A glutamate stands out on the target, a CUB domain-containing protein from Strongyloidea, offering a charged side chain on a face built largely of strands and rich in aliphatic and aromatic residues. The binder is a nanobody, and both chains are numbered sequentially as shown.

Target: MCSSGTLESPAFPTPYRSGLSCLYNISTVSSNVVHITFLSFDLAENNRDSGQCLEAYVLVVVVDRLGKEHIGNRFCGSSLPAKIETMQPTVYVQFVSTAPGKHHRGFRLRYEIIYEGLFICQVASRKM

Starting nanobody: QVQLVESGGGLVQAGGSLRLSCAASGFTAGILQTGWYRQAPGKEREFVAAISLISGRPYYADSVKGRFTISRDNAKNTVYLQMNSLKPEDTAVYYCAVGTDSFSLREEDYDYWGQGTQVTVSS

Folding the sequences together gives this model.
């Protein structure tokens, strides 16, 4: 059994407003893992001098099975981030804007909950 | 400009309660974790409590477990430390600190520190 869903920045695909601090919690049972695929990504670029995402960003935080939090990735700009195979059962996605998006549309992602038993079964069926 | 402002300190009798606040402003990168540390005269600064601003998970030093509660108000960018059943050994300057790059509880991994608020517990 696999399940999936989508998450979008507020008002996507219209430009995002300033002052947003959105937190999305994707949690599953400890025997499963979460994968994230970005479908659209259009945030303000990083600051040229610092390289930091100062106007807007998406932060991915993973929580391991012992409850310890780890920073996965922090993204901004308009390049589509690569798929994230978190290998963990709980993921937080945070979207922060400190400036208006103007023409930047925000993001859309798909998350997938991978049942490890289904993954193992798929590998075994290829051994025919 | 980055600022951390502690408030809520003061003088209280043993067995009493105080609520400390840590208000954060001027941060362009998101805050990941807020911690409280304390320093008594002549002693090293020690960990009291911390809270993840992502998951909300709290952490406590053994000496304060069951007596202190850390919490946050996301709308106000403020973290609170509710201190109950205070003892004279809780007397110290209390500092809040924020980390922007990790969830570490190590003192050296906090990026910004407040100026401190005095808590005095009389017997």
């Amino acid at each position: 059994m696999c399940s999936s869903g989508t998450l979008e920045s507020p008002a996507f695909p219209t430009p995002y407003r300033s002052g947003l601090s959105c937190l999305y919690n994707i949690s599953t049972v400890s025997s499963n893992v979460v994968h994230i695929t970005f479908l659209s990504f259009d945030l303000a670029e990083n600051n040229r001098d610092s390289g930091q995402c100062l106007e807007a960003y998406v932060l991915v935080v993973v929580v391991d099975r012992l409850g310890k939090e780890h920073i996965g990735n922090r993204f901004c700009g308009s390049s589509l981030p690569a798929k994230i195979e978190t290998m963990q059962p709980t993921v937080y996605v945070q979207f922060v804007s400190t400036a208006p998006g103007k023409h930047h549309r925000g993001f859309r992602l798909r998350y997938e909950i991978i049942y490890e038993g289904l993954f193992i079964c798929q590998v075994a069926s290829r051994k025919m | 400009q980055v600022q951390l402002v502690e408030s809520g300190g003061g003088l209280v009798q043993a067995g009493g309660s105080l609520r400390l606040s840590c208000a954060a402003s001027g941060f362009t990168a998101g805050i990941l974790q807020t911690g409280w540390y304390r320093q008594a005269p002549g002693k090293e600064r020690e960990f009291v409590a911390a809270i993840s601003l992502i998951s909300g998970r709290p952490y406590y030093a053994d000496s304060v477990k069951g007596r202190f509660t850390i919490s946050r108000d996301n709308a106000k960018n403020t973290v609170y430390l509710q201190m109950n059943s205070l003892k004279p050994e809780d007397t110290a300057v209390y500092y809040c600190a924020v980390g922007t790059d990790s969830f570490s509880l190590r003192e050296e991994d906090y990026d910004y520190w407040g100026q401190g608020t005095q808590v005095t517990v009389s017997s």

All structures are modeled, and every verdict on binding is a prediction drawn from them, not a measurement.

Initially, the binder's CDR2 hydrogen-bonds to that glutamate, Glu69, through Ser52 and Ser55, while Ile54 rests on target Val61 and Tyr92. Leu32 in CDR1 and Phe103 in CDR3 meet target Ile71, and the Thr100 backbone bonds to target Arg74. Each variant swaps binder residues in the baseline, the best design so far, and is compared with it.

## Variant 1: positions 55, 57 and 103

Ser55 to Ile, Arg57 to Trp and Phe103 to Asp are together predicted to be very harmful. No reliable pose emerges. The swaps remove a hydroxyl bonded to target Glu69, an arginine bonded to target Gly67 and a well-packed ring, so the blame cannot be apportioned.

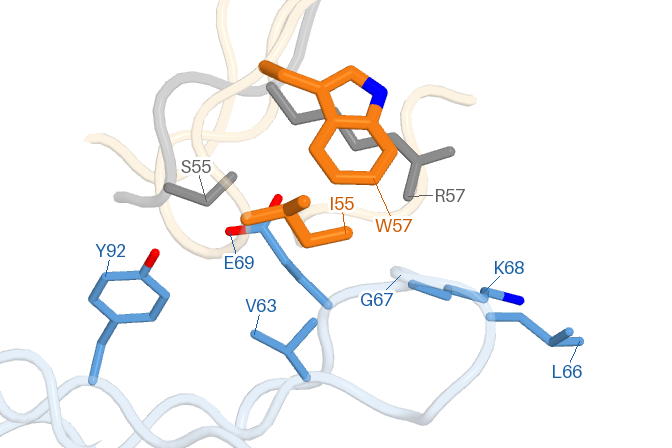
Arg57 to Trp and Ser55 to Ile are overlaid on the earlier pose near target Gly67, Glu69 and Tyr92, with old side chains gray, new ones orange and target residues blue. In every panel, a dashed line is a polar contact in that particular model; the text counts only contacts that most of the models share.

## Variant 2: positions 30, 57 and 59

Combining Gly30 to Ile, Arg57 to Gln and Tyr59 to His underperforms badly in silico. In the baseline, the Gly30 backbone bonds to target Tyr57, Arg57 reaches target Gly67, and Tyr59 grazes target Glu69. The variant cannot be placed confidently, leaving the cause open.

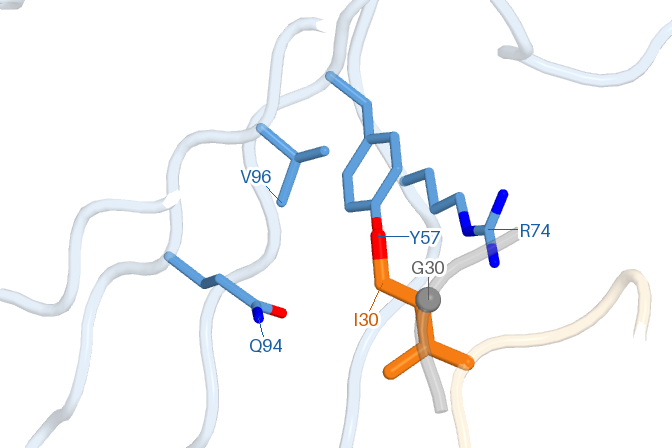
Gly30 to Ile is shown with target Tyr57, Arg74, Gln94 and Val96.

## Variant 3: position 99

Gly99 to Gln, in CDR3, is predicted to be helpful and enters the baseline. Neither residue touches the target steadily, and Gly30 loses its bond to target Tyr57, so the contacts do not explain the gain.

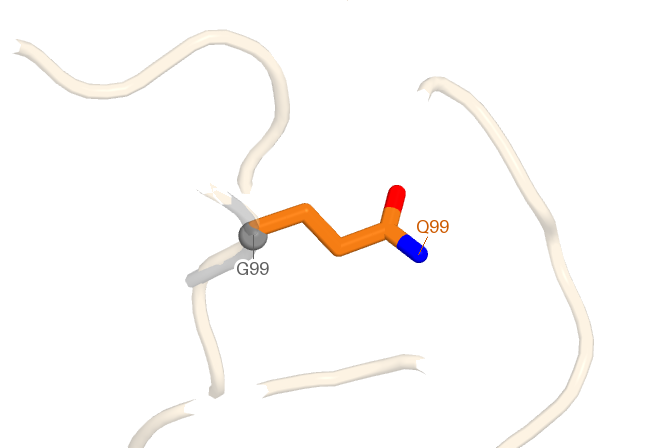
Gly99 to Gln appears with no target residue near enough to draw.

## Variant 4: positions 32, 54 and 103

For Leu32 to Gln, Ile54 to Trp and Phe103 to Tyr, the predicted effect is strongly negative. The original residues cover a greasy patch around target Val61 and Ile71. Added polarity or bulk may suit it poorly, though no dependable pose shows how.

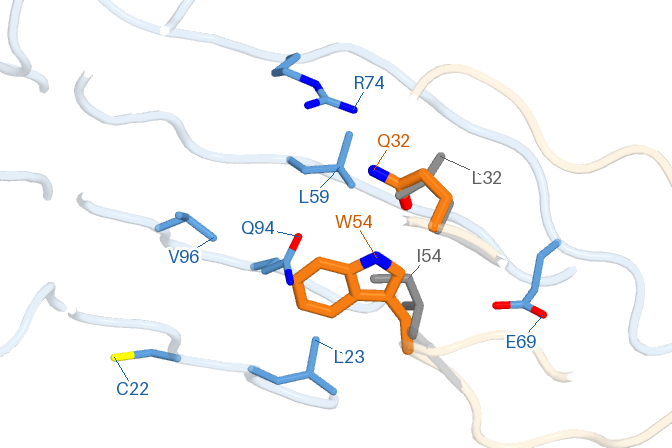
Ile54 to Trp and Leu32 to Gln are overlaid on the earlier pose near target Leu23, Leu59 and Gln94.

## Variant 5: position 101

Asp101 to Glu outperforms the baseline in silico and is kept. Where aspartate only brushes target Ile71, glutamate forms a salt bridge with target Arg74, probably because its extra methylene brings the charge within reach. In CDR1, Ala29 gives up a backbone bond to Arg74 and settles on target Val96, while Phe27 gains contact with target Thr98.

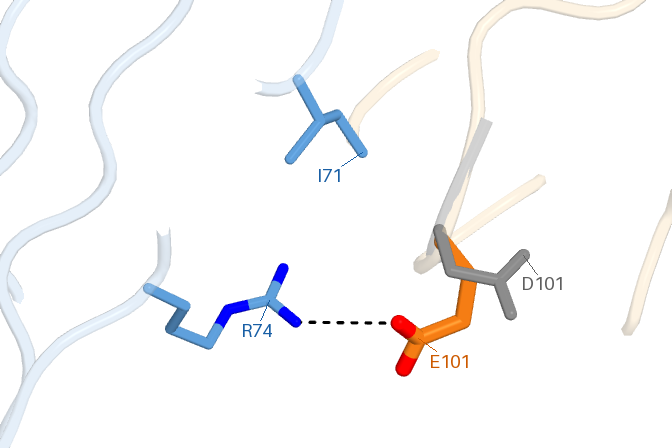
Asp101 to Glu is shown beside target Ile71 and Arg74.

## Variant 6: position 103

Phe103 to Val is predicted to be very harmful. The ring spans target Val61, Glu69 and Ile71, whereas valine reaches only Ile71. Although still hydrophobic, it seems too short to cover this surface.

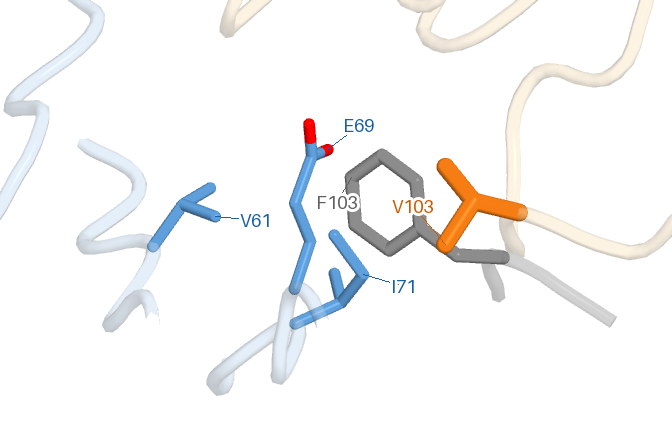
Phe103 to Val is drawn with target Val61, Glu69 and Ile71.

## Variant 7: position 103

With Phe103 to Ile, the predicted effect is negative. Isoleucine retains target Glu69 and Ile71 but misses Val61, consistent with a milder penalty than valine's. Elsewhere, Gly30 regains its bond to target Tyr57, but Phe27 and Ala29 lose their packing and Ser55 its backbone bond to Glu69.

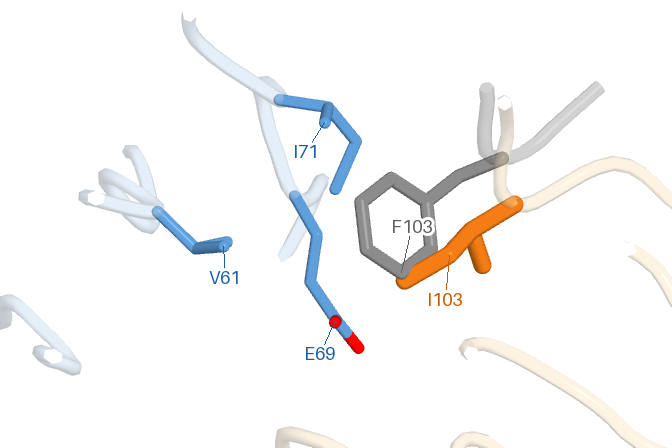
Phe103 to Ile is drawn with target Val61, Glu69 and Ile71.

## Variant 8: position 55

Ser55 to Lys underperforms severely in silico. Serine fits against target Glu69 and Tyr92, bonding to the glutamate through both hydroxyl and backbone. Lysine offers a complementary charge yet yields no trustworthy pose, suggesting that compact hydrogen bonding matters more here.

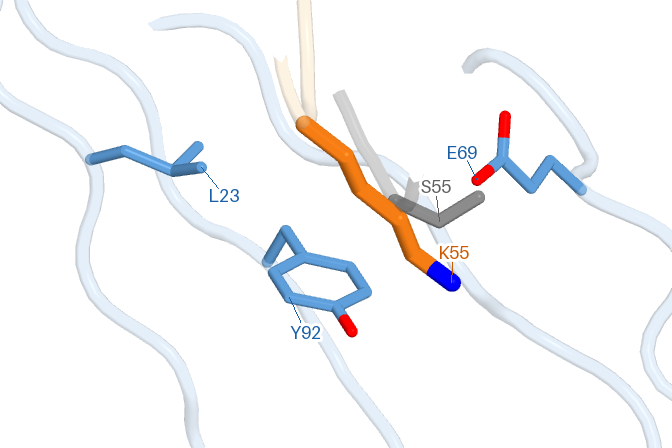
Ser55 to Lys appears with target Leu23, Glu69 and Tyr92.

## Variant 9: positions 54, 59 and 103

Ile54 to Val, Tyr59 to Val and Phe103 to Ser have a large negative predicted effect. All three side chains shrink, and the binder's placement becomes uncertain. Baseline Ile54 covers target Leu23, Val61 and Tyr92, and Phe103 also meets Val61, so lost hydrophobic packing is a plausible cause.

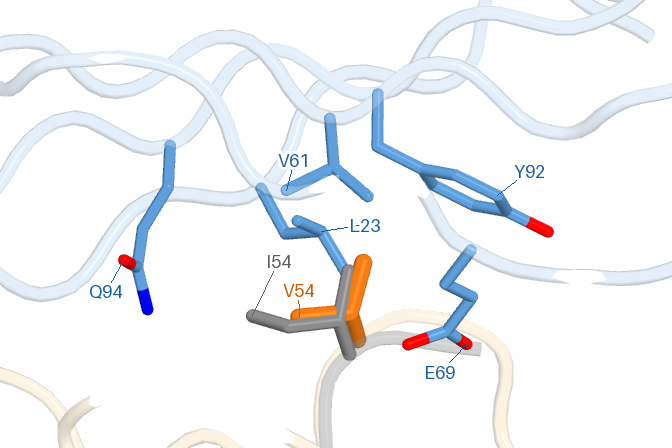
Ile54 to Val is shown among target Leu23, Val61 and Tyr92.

## Variant 10: positions 29, 32 and 54

Ala29 to Ser, Leu32 to Val and Ile54 to Phe are jointly predicted to be harmless but no improvement, so the baseline stands. Ser29 keeps target Val96 and adds a backbone bond to Gln94, while Val32 still meets target Ile71. Phe54 extends its footprint to target Leu59 and Gln94. Broader contact brings no net gain, and the swaps may offset one another.

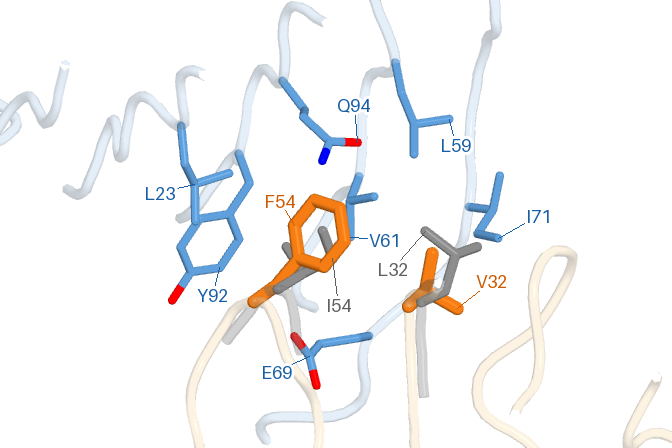
Ile54 to Phe and Leu32 to Val appear with target Leu59, Val61, Ile71, Tyr92 and Gln94.

## Variant 11: positions 27, 30 and 55

The variant carrying Phe27 to Tyr, Gly30 to Leu and Ser55 to Gly underperforms in silico. Leu30 gains packing against target Tyr57, but Tyr27 leaves target Thr98 and Leu32 leaves target Ile71. Gly55, having no side chain, keeps only the backbone bond to target Glu69. These losses apparently outweigh the gain.

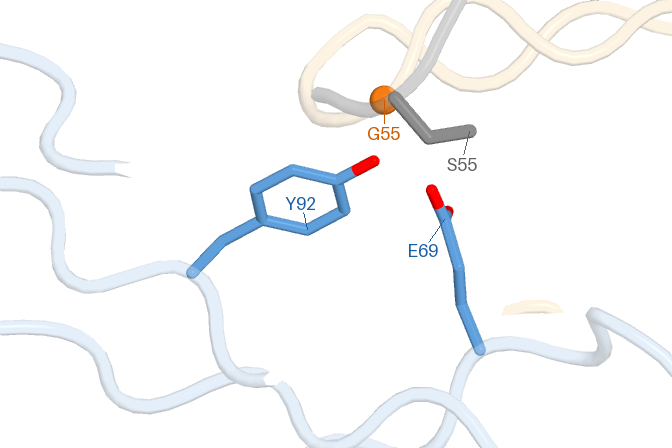
Ser55 to Gly is shown beside target Glu69 and Tyr92.

## Variant 12: positions 28, 33 and 103

For Thr28 to Ile, Gln33 to Leu and Phe103 to Ile, the predicted effect is positive, and all three are carried forward. Ile103 again misses target Val61, and Ser55 again loses its backbone bond to target Glu69. Since Ile103 alone underperforms, the benefit presumably involves one or both CDR1 swaps. Neither position contacts the target steadily, before or after, so the mechanism is unexplained.

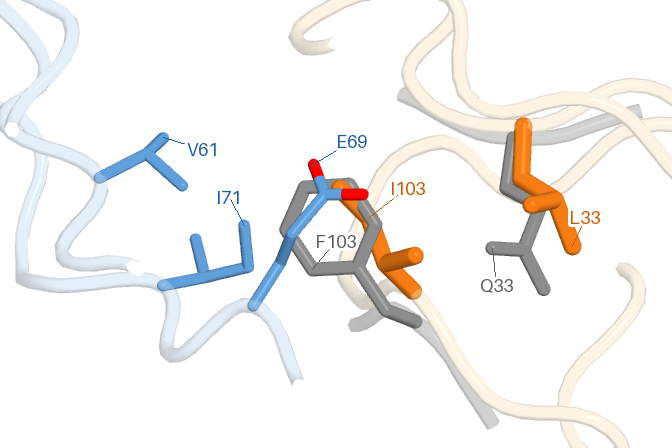
Phe103 to Ile and Gln33 to Leu are drawn with target Val61, Glu69 and Ile71.

## Variant 13: position 54

Ile54 to Phe, now on its own, is predicted to be very harmful. Phe54 adds contact with target Gln94 and a backbone bond to Tyr92, while Ser55 trades its packing against target Glu69 for a backbone bond. This hardly explains so large a drop. The ring's tolerance in variant 10 may depend on its companion swaps or the earlier baseline.

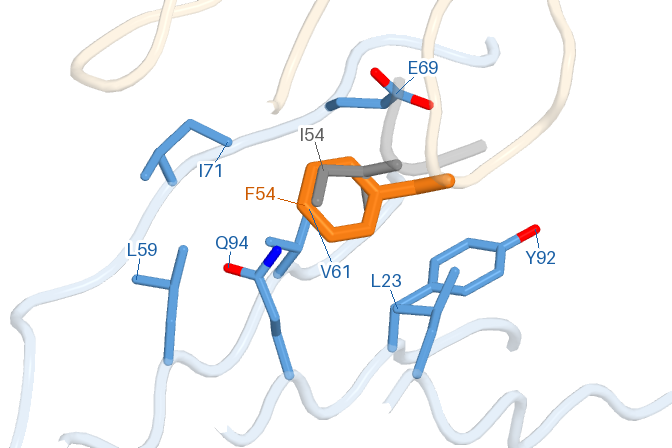
Ile54 to Phe is shown among target Leu23, Val61, Tyr92 and Gln94.

## Variant 14: positions 54, 57 and 102

Ile54 to Phe with Arg57 to Ser and Ser102 to Thr underperforms heavily in silico. Ser57 loses arginine's hydrogen bonds to the backbone of target Leu66 and Gly67, and Thr102 loses a faint contact with target Ile71. Phe54 behaves as in variant 13, where it is costly by itself, so the other swaps' share is unknown.

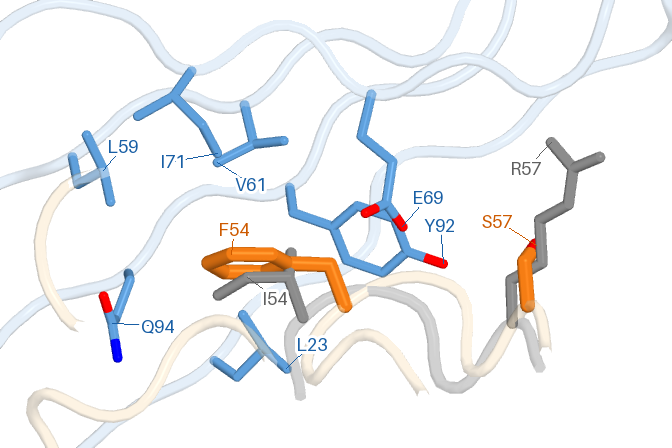
Ile54 to Phe and Arg57 to Ser appear with target Val61, Glu69 and Tyr92.

## Variant 15: position 59

Tyr59 to Phe has a negative predicted effect. Removing the hydroxyl ends glancing contacts with target Gly67 and Glu69. Ser55 also stops packing against Glu69, and Ala29 loses a backbone bond to target Gln94, hinting that the hydroxyl helps seat the binder.

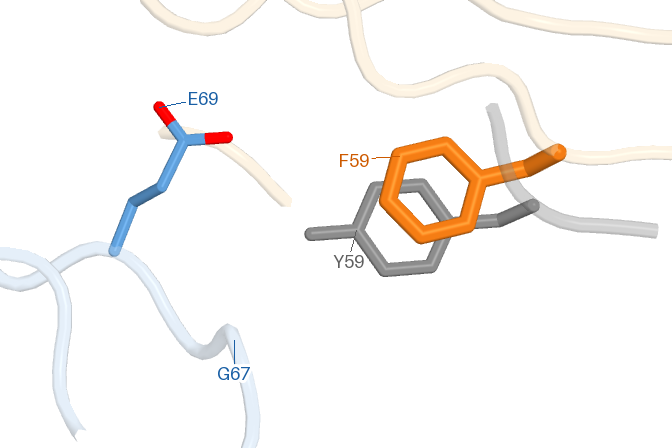
Tyr59 to Phe is shown near target Gly67 and Glu69.

## Variant 16: position 52

Ser52 to Pro is predicted to be severely harmful. No credible pose remains. Proline cannot supply serine's hydrogen bond to target Glu69, and its ring may also distort CDR2.

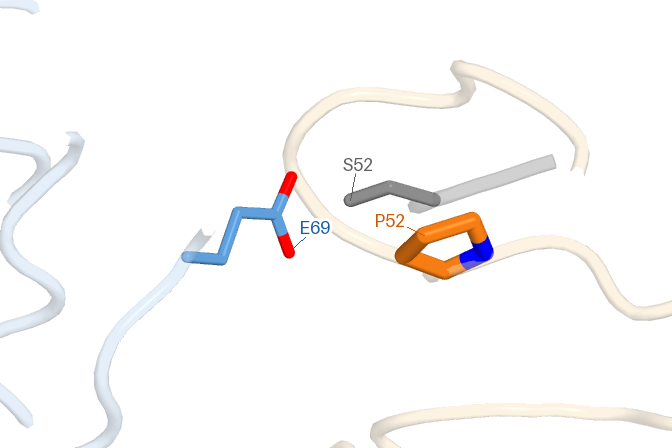
Ser52 to Pro is drawn beside target Glu69.

## Variant 17: position 99

Gln99 to Ser underperforms in silico. Neither side chain engages the target steadily, while Phe27 gains packing against target Val96 and Leu32 against target Leu59. Contacts again offer no explanation, though glutamine's advantage over both glycine and serine might lie in shaping CDR3.

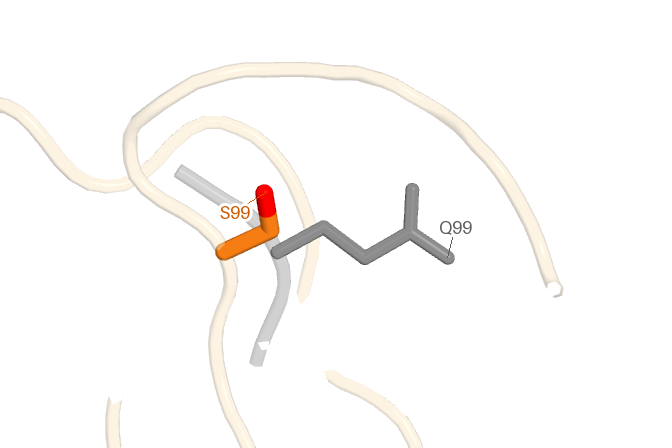
Gln99 to Ser appears with no target residue within drawing range.

## The resulting design

The best design is variant 12, predicted to bind far better than the starting nanobody. It carries Thr28 to Ile, Gln33 to Leu, Gly99 to Gln, Asp101 to Glu and Phe103 to Ile.

Final nanobody: QVQLVESGGGLVQAGGSLRLSCAASGFIAGILLTGWYRQAPGKEREFVAAISLISGRPYYADSVKGRFTISRDNAKNTVYLQMNSLKPEDTAVYYCAVQTESISLREEDYDYWGQGTQVTVSS

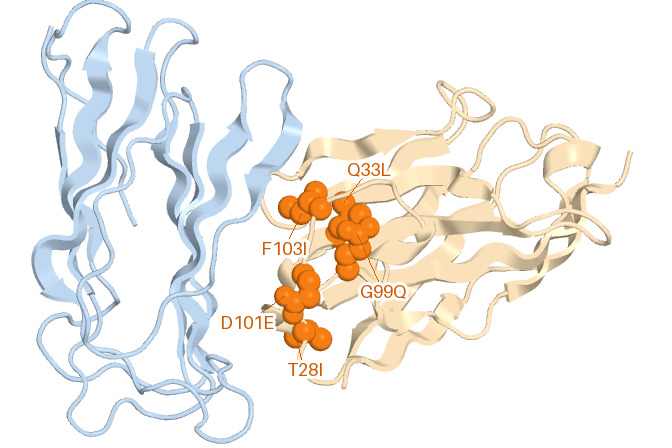
The final complex shows the target in pale blue, the binder in pale orange and the changed side chains as orange spheres.

## What the target asks of a binder

The predictions favor small hydrogen-bond donors, Ser52 and Ser55, at target Glu69, with Tyr59 nearby and Arg57 reaching the target's backbone. They also favor an acid long enough to meet target Arg74, as Glu101 does.

Hydrophobic residues carry most of the remainder: Ile54 on target Leu23, Val61 and Tyr92, Leu32 and Ile103 on target Ile71, and Phe27 and Ala29 on target Thr98 and Val96, respectively. At position 103, single swaps favor phenylalanine, and isoleucine comes out ahead only alongside Ile28 and Leu33. Like Gln99, that pair is favored without steady target contact.

The predictions argue against proline at 52, lysine at 55, valine at 103 and a lone swap to phenylalanine at 54 or 59. On this target, they favor preserving the close fit around Glu69 over simply adding contact.